# A minibinder against a grass Rx N-terminal domain-containing protein

The binder covered a helical surface on an Rx N-terminal domain-containing protein from the grass family, Poaceae. This surface combined helical residues near the start of the chain with a stretch further along, and it mixed hydrophobic side chains with charged ones.

Target sequence: MDQGMELRGCVCRIKSSALELLSMEEDLVTDLDDDLCDLVRRDLQLKATFLYIDLSRVIAHNECEERREEITLLANDFFYFMDELGDAVASRSVSVVKVCYGNTARALRKVVAAIAPAAAA

Starting design, a minibinder of 89 residues: SNSYLKKLEKVISKEDLDKLLFYADMILHAKESGDPDLAEEFAKKLKNLVQPIFEAFIEKMKKDDDDDDDEDNLEYLLLVIKYFKKYIQ

Predicted complex (target, then binder):
């Protein structure tokens, strides 16, 4: 398997998933019954899972130790806020969801910026 | 954390997961490159892999109906399949 193509695919998928997540705020704050809330939380967990897989591959393939460490720290912050966001959605509090979503979105944007290959190289 | 991977490993093998991720990568690449024939090629590969994965899991459930986790794992597998099928759209 071509590792260069695999890495480009991971980056593309990360950017695609990030765009989806960054457009989701209204879906998370809309009135949710129990079934829809569970579906939304499962969707967030699934997105986090595939982002974890893709980011782990991006980190593992980066030859620069300083950049690996930077991306790892940013990714850990993102996953922390994703977990908090899932709990916030379960609380059904619009204000808590908005705060947690904002934190998640900011952390996600930092991750996406850190994996941009042309500007860093 | 590893909790993400542990749940996923219950419903899909690492080999199949890696193949599905590769097919999704190629579909995204093909769409960004404006190559619909390439996108369709890998969409077909993705569909052809997903169907046997689902059928094998259903067959496992029929043979081992004492597994308490099978219904939860089936629901999760369906979400995983839905995740990958969105790249075909």
């Amino acid at each position: 398997m071509d590792q260069g193509m695999e890495l480009r695919g991971c980056v593309c998928r990360i950017k695609s998933s990030a765009l989806e997540l960054l457009s989701m705020e209204e879906d998370l704050v809309t009135d949710l019954d129990d079934d829809l809330c569970d579906l939304v939380r499962r969707d967030l967990q699934l997105k986090a899972t595939f982002l974890y897989i893709d980011l782990s591959r991006v980190i593992a393939h980066n030859e620069c130790e300083e950049r690996r460490e930077e991306i790892t720290l940013l990714a850990n912050d993102f996953f922390y806020f994703m977990d908090e966001l899932g709990d916030a959605v379960a609380s059904r509090s619009v204000s808590v969801v908005k705060v947690c979503y904002g934190n998640t979105a900011r952390a996600l944007r930092k991750v996406v910026a850190a994996i941009a290959p042309a500007a860093a190289a | 954390s590893n909790s993400y991977l542990k749940k996923l490993e219950k419903v899909i093998s690492k080999e199949d997961l890696d193949k599905l991720l590769f097919y999704a990568d190629m579909i995204l690449h093909a769409k960004e490159s404006g190559d619909p024939d390439l996108a369709e090629e890998f969409a077909k590969k993705l569909k052809n892999l997903v169907q046997p994965i689902f059928e094998a899991f259903i067959e496992k459930m029929k043979k081992d109906d004492d597994d308490d986790d099978d219904e939860d794992n089936l629901e999760y597998l369906l979400l995983v399949i839905k995740y990958f099928k969105k790249y075909i759209q």

Nothing was measured in the lab, so every structure and every verdict on an edit came from computation. In each round, a script edited the current lead, meaning the best design up to that point, and the variant was compared with it.

The starting design used three of its helices. Helix 1 lay against target Thr49, Tyr52 and Ile53. Helix 2 ran from target Phe50 and Arg57 across to Met5, Cys12 and Arg13, while helix 4 met target Arg42, Leu46, Phe50, Arg13 and Glu20.

## The middle of the site and helix 2

Round 1 put valine in place of binder Leu8 and histidine in place of Tyr83. Set against the current lead, this variant was predicted to bind far more weakly. Leu8, in helix 1, had rested on target Thr49, and Tyr83, in helix 4, on target Phe50. The variant could not be placed on the target with confidence. Both replacements were smaller and may have left this hydrophobic area underfilled, but their effects could not be separated.

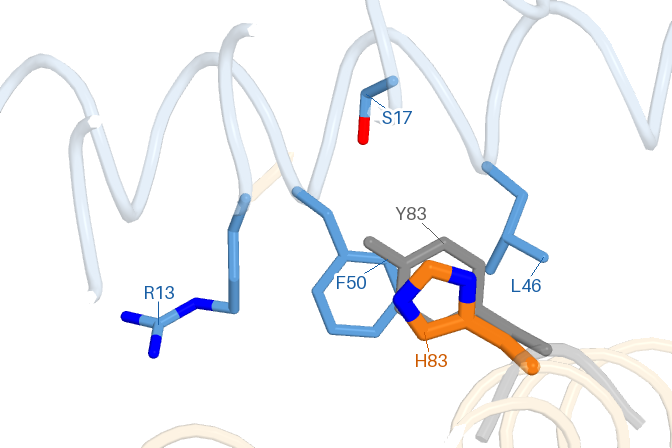
Histidine in place of binder Tyr83 near target Arg13, Ser17, Leu46 and Phe50, with the old side chain gray, the new one orange and target residues blue. The close-ups each come from a single predicted structure, whose polar contacts are dashed; only those that persist from model to model count as bonds in the text.

Round 2 tried tyrosine in place of binder Asp18, in helix 2. In comparison to the current lead, it showed a loss of predicted affinity. The aspartate had formed a salt bridge with target Arg57, whereas the tyrosine only leaned against that arginine. Binder Glu75 picked up packing against target Arg42, but overall a bulky neutral ring seemed a poor exchange for an acid beside Arg57.

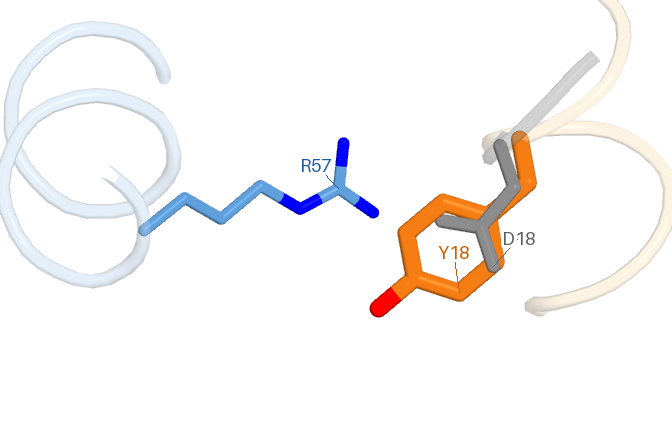
Tyrosine in place of binder Asp18, shown with target Arg57.

Round 3 introduced asparagine in place of binder Asp25 and histidine in place of Met26, both in helix 2. The pair was predicted to be favorable for binding, and the variant became the current lead. Asp25 had made a salt bridge with target Arg13. Asn25 held that arginine through a hydrogen bond and also settled against target Gly9, while His26 lay on target Met5 as the methionine had. A neutral amide may fit more comfortably than a charge against the helix surface that a glycine leaves open, although neither edit was tested alone.

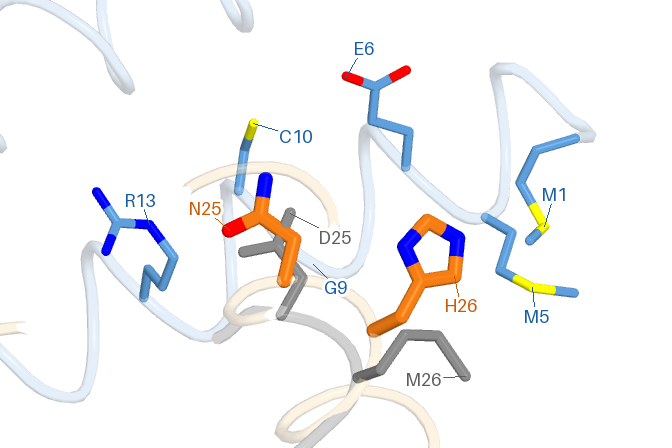
Asparagine and histidine in place of binder Asp25 and Met26, with target Met5, Glu6, Gly9, Cys10 and Arg13.

In round 4, with glutamate in place of binder Asp18, affinity was expected to stay about where it was. The longer acid formed the same salt bridge with target Arg57. Taken with the tyrosine result, this suggested that charge mattered more here than exact reach. Asp18 was retained.

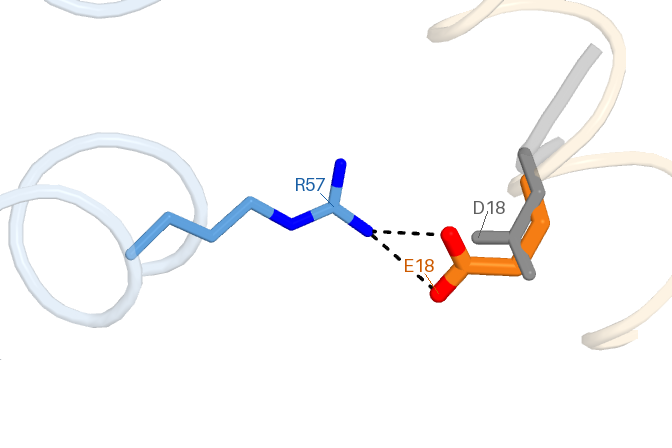
Glutamate in place of binder Asp18, beside target Arg57.

Round 5 set phenylalanine in place of binder Glu32, further along helix 2, and this left modelled binding essentially unchanged. The glutamate had only grazed target Cys12, and the ring found no lasting partner. Binder Leu17 also slipped off target Phe50 without evident cost. Position 32 appeared too peripheral for added hydrophobic bulk to help, and the edit was not kept.

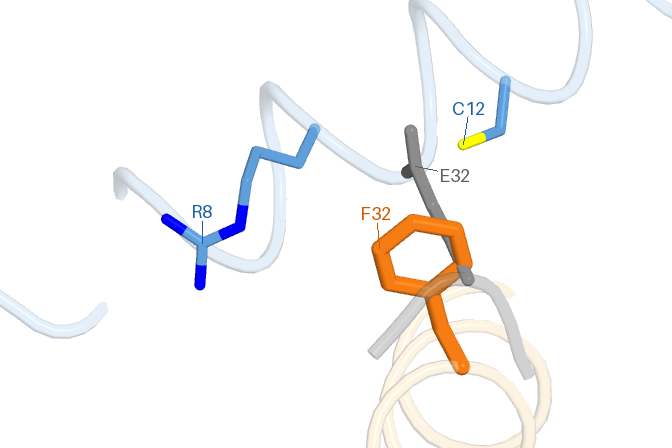
Phenylalanine in place of binder Glu32, near target Arg8 and Cys12.

## Target Thr49, Phe50 and their surroundings

Round 6 combined tyrosine in place of binder Glu32 with methionine in place of Phe84. Of the variant and the current lead, the variant was the weaker predicted binder. Tyr32 reached target Arg8, packing against it and forming a hydrogen bond, and binder Tyr83 gained a hydrogen bond to target Ser17. In helix 4, Met84 still touched target Phe50, but the pairing of aromatic rings was gone. Since position 32 had accepted a ring before, the methionine was the likelier cause, though this remained an inference.

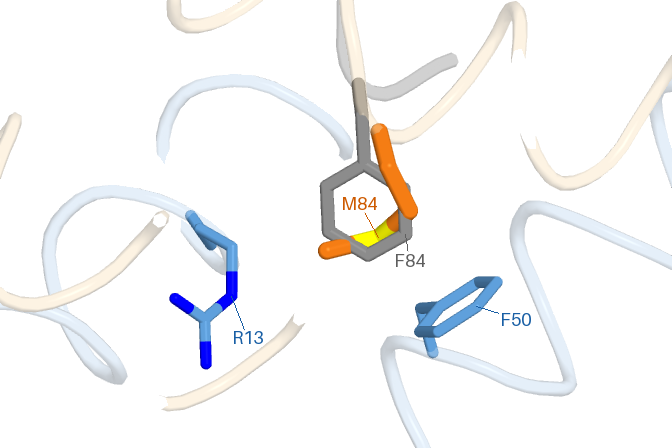
Methionine in place of binder Phe84, with target Arg13 and Phe50.

In round 7, the binder carrying phenylalanine in place of Leu8 showed lower computed affinity than the current lead. The leucine had sat on target Thr49. The larger ring touched both Thr49 and Phe50, while binder Leu17 lost its contact with Phe50. The ring may have crowded its neighbor, so the extra reach did not amount to a better fit.

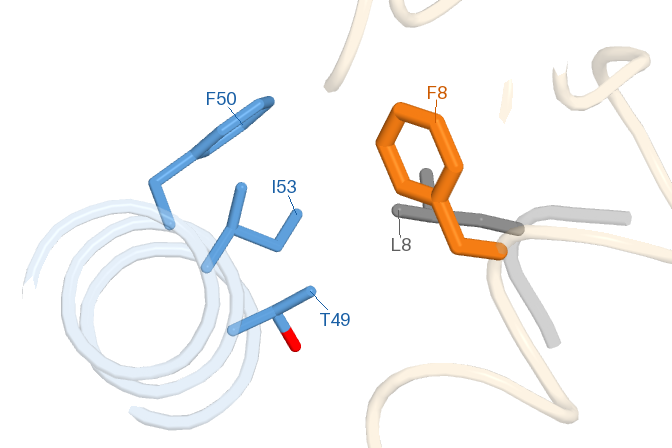
Phenylalanine in place of binder Leu8, among target Thr49, Phe50 and Ile53.

In round 8, lysine in place of binder Tyr4 was predicted to be roughly neutral for binding. This helix 1 tyrosine had lain across target Gln45, Ala48, Thr49 and Tyr52 and hydrogen bonded to target Asp83. The lysine kept Ala48 and Thr49, presumably through its hydrocarbon stem, and made a salt bridge with Asp83. The charge pair plausibly made up for the lost packing. Tyr4 stayed.

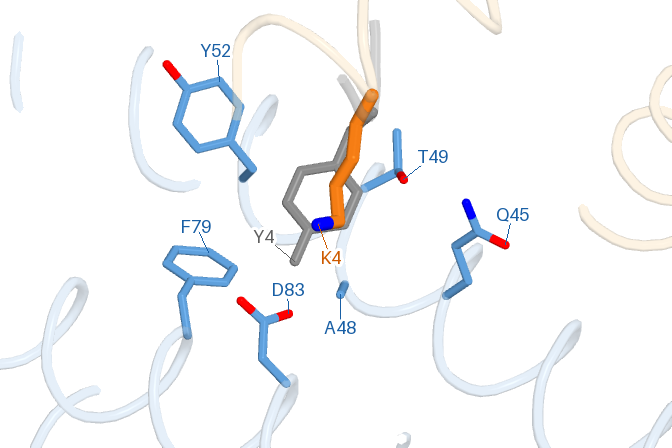
Lysine in place of binder Tyr4, with target Gln45, Ala48, Thr49, Tyr52, Phe79 and Asp83.

Round 9 placed tyrosine in place of binder Phe84, and affinity was expected to fall sharply. The phenylalanine had packed against target Phe50, but the variant yielded no reliable arrangement of the complex. Tyrosine adds only a hydroxyl, which suggested that this spot lacked either room or a hydrogen bonding partner for it. Together with round 6, the result pointed to a preference for a plain nonpolar ring.

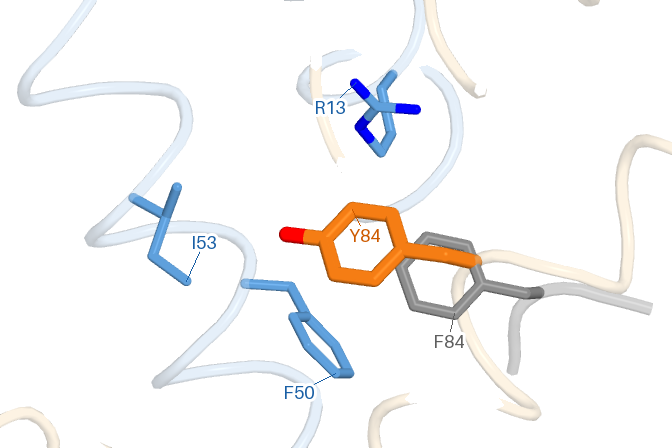
Tyrosine in place of binder Phe84, near target Arg13, Phe50 and Ile53.

Round 10 paired serine in place of the binder's own Ile53 with leucine in place of Tyr87. Together they shifted predicted binding strongly for the worse. Tyr87, in helix 4, had packed on target Arg13, and the leucine made no steady contact with the target. Binder Phe22 also left target Met1. Binder position 53, in helix 3, had no persistent target contact with either side chain, but serine could have weakened the binder's own fold. Either that or the loss of the ring beside Arg13 might explain the drop.

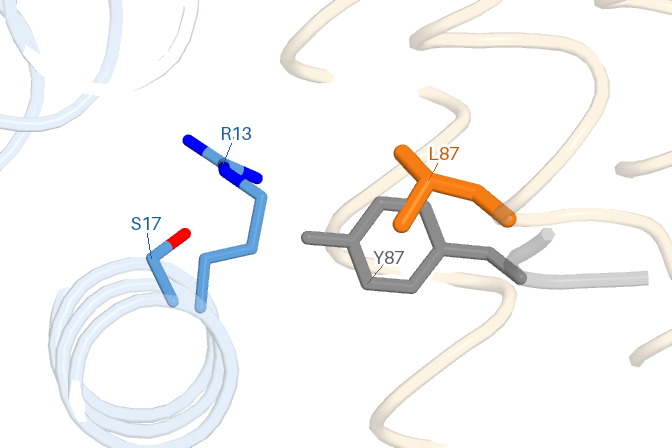
Leucine in place of binder Tyr87, with target Arg13 and Ser17.

Round 11 again used phenylalanine in place of binder Leu8, now with glutamate in place of Leu21. Against the current lead, this variant was modelled as a far weaker binder. Leu8 had touched target Thr49 and Leu21, in helix 2, had touched target Phe50, but no dependable binding geometry emerged after the edits. Phe8 alone had cost less, so the additional loss implicated Glu21, at least in this combination. Burying a carboxylate against an aromatic ring is generally costly.

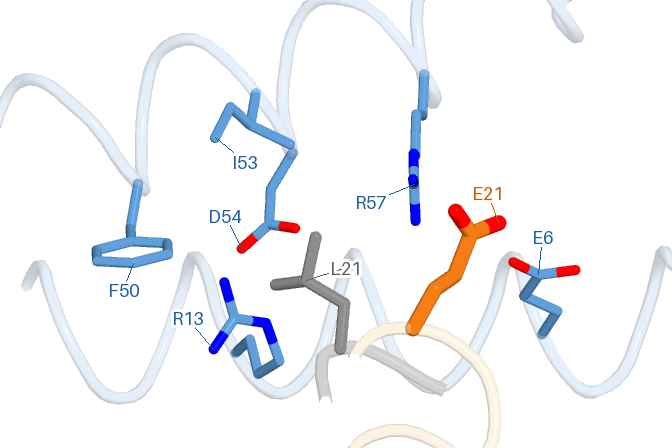
Glutamate in place of binder Leu21, laid onto the earlier design's pose, with target Glu6, Arg13, Phe50, Ile53, Asp54 and Arg57.

## The target's arginines and the residues nearby

Round 12 brought tyrosine in place of binder Glu75 and phenylalanine in place of Tyr87, both in helix 4. Compared with the current lead, the variant showed no real change in predicted affinity and was set aside. Tyr75 packed on target Arg42, where the glutamate had formed a salt bridge, and binder Tyr76 gained a hydrogen bond to target Thr49. Phe87 stayed against target Arg13, as the leucine in round 10 had not. The ring at 87 therefore seemed more important than its hydroxyl, though the paired edits could have offset each other.

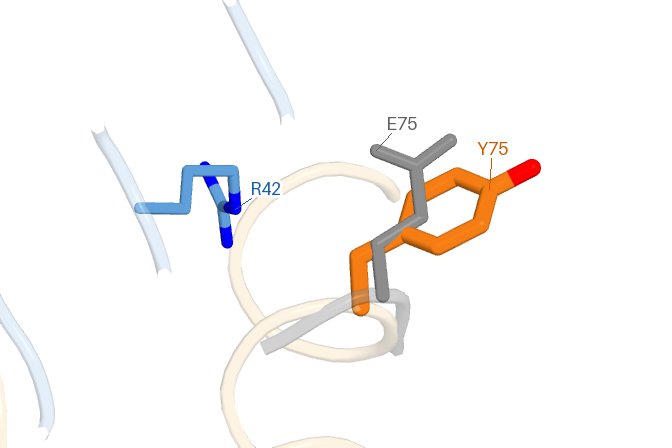
Tyrosine in place of binder Glu75, beside target Arg42.

In round 13, aspartate in place of binder Glu32 was computed to be about neutral for binding. The shorter acid gave up the glutamate's faint touch on target Cys12 and made no stable contact of its own. As in round 5, this position seemed to contribute little, and Glu32 remained.

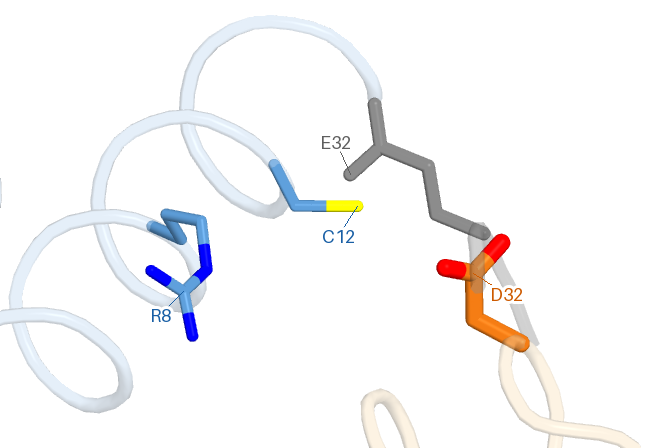
Aspartate in place of binder Glu32, near target Arg8 and Cys12.

In round 14, with valine in place of binder Leu28, affinity was expected to increase, and the variant took over as the current lead. Both side chains packed on target Cys12 and Arg13, so the contacts did not explain the gain. The more compact valine may have let helix 2 sit more easily against the target helix.

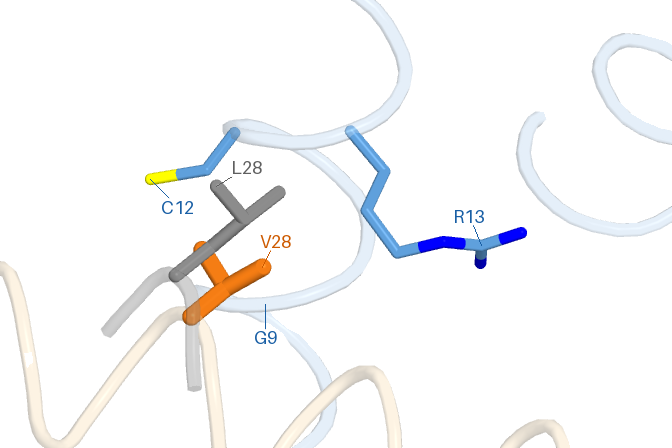
Valine in place of binder Leu28, with target Gly9, Cys12 and Arg13.

Round 15 put phenylalanine in place of binder Leu17, in helix 2, which shifted modelled binding very unfavorably. The leucine had rested on target Phe50, and with the ring there the binder's position became uncertain. Merely losing the Leu17 contact had been tolerated in round 5, so excess bulk among the side chains around Phe50 was the more plausible problem.

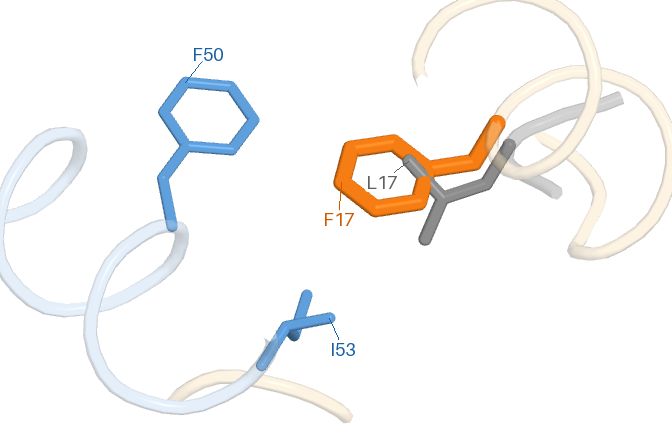
Phenylalanine in place of binder Leu17, near target Phe50 and Ile53.

Round 16 tested aspartate in place of binder His29, also in helix 2. This variant was predicted to bind more tightly than the current lead, and replaced it. The histidine had packed against target Met5 and Arg8. The aspartate kept that packing and added a salt bridge with Arg8, the likely source of the gain. Binder Val28 also came to rest on target Gly9. Binder Asp18 lost its salt bridge with target Arg57, so that pair was apparently dispensable in this setting.

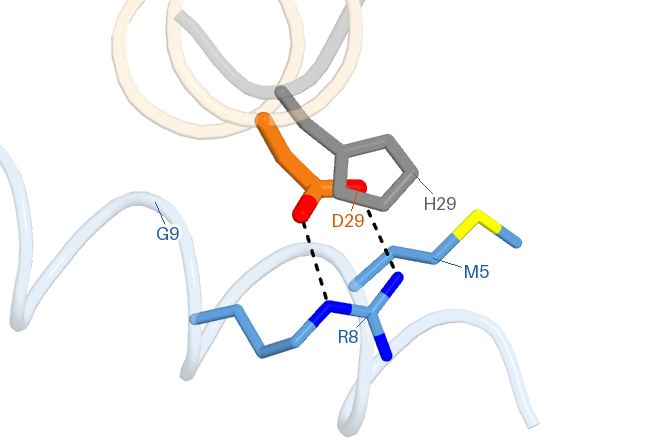
Aspartate in place of binder His29, with target Met5, Arg8 and Gly9.

In round 17, the binder with aspartate in place of Tyr76 showed a loss of predicted affinity relative to the current lead. This helix 4 tyrosine had covered target Leu46, and the aspartate instead paired with target Arg42, which binder Glu75 already engaged. Helix 1 contacts rearranged as well: binder Tyr4 moved from target Ala48, Thr49 and Tyr52 to Gln45 and Leu46, and binder Leu5 met target Thr49. The new salt bridge apparently did not repay the lost ring and the altered packing.

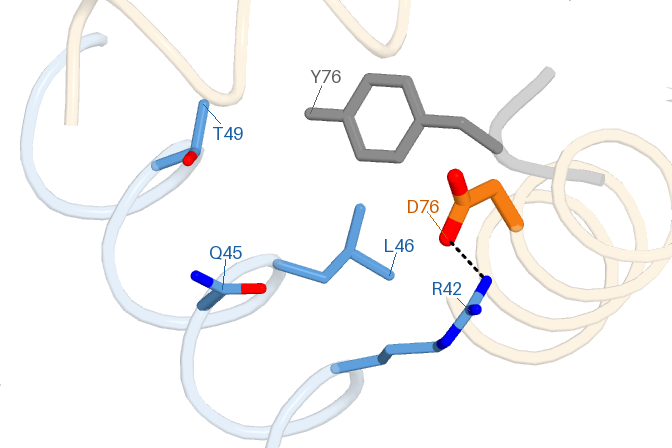
Aspartate in place of binder Tyr76, with target Arg42, Gln45, Leu46 and Thr49.

## The whole interface

The best design was the lead from round 16, carrying Asn25, His26, Val28 and Asp29, all in helix 2. It was predicted to bind far better than the starting design, and its interface was modelled with confidence.

Final sequence: SNSYLKKLEKVISKEDLDKLLFYANHIVDAKESGDPDLAEEFAKKLKNLVQPIFEAFIEKMKKDDDDDDDEDNLEYLLLVIKYFKKYIQ

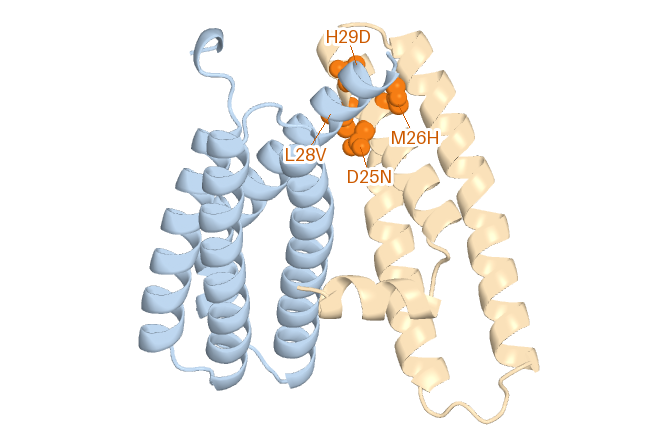
The whole final complex, with the target pale blue, the binder pale orange and side chains that differ from the start as orange spheres.

Around target Leu46, Thr49 and Phe50, the predictions favored closely fitted hydrophobic side chains: leucines at binder 8, 17 and 21, phenylalanine at 84, and tyrosines at 76 and 83, though the evidence for 21 and 83 came only from paired edits. They argued against bulkier rings at 8 or 17, a hydroxyl at 84, and acids at 21 or 76.

Along the target's N-terminal stretch, they favored binder Asn25 together with His26, a compact valine at 28 against target Gly9 and Cys12, and an acid at 29 facing target Arg8. A ring at binder 87 appeared to suit target Arg13.

The margins allowed more freedom. Binder position 4 accepted tyrosine or lysine toward target Asp83, position 18 did better with either acid than with tyrosine, and single edits at 32 made little difference. Overall, the predictions favored adding a salt bridge where existing packing survived, and avoiding one that came at the expense of hydrophobic cover.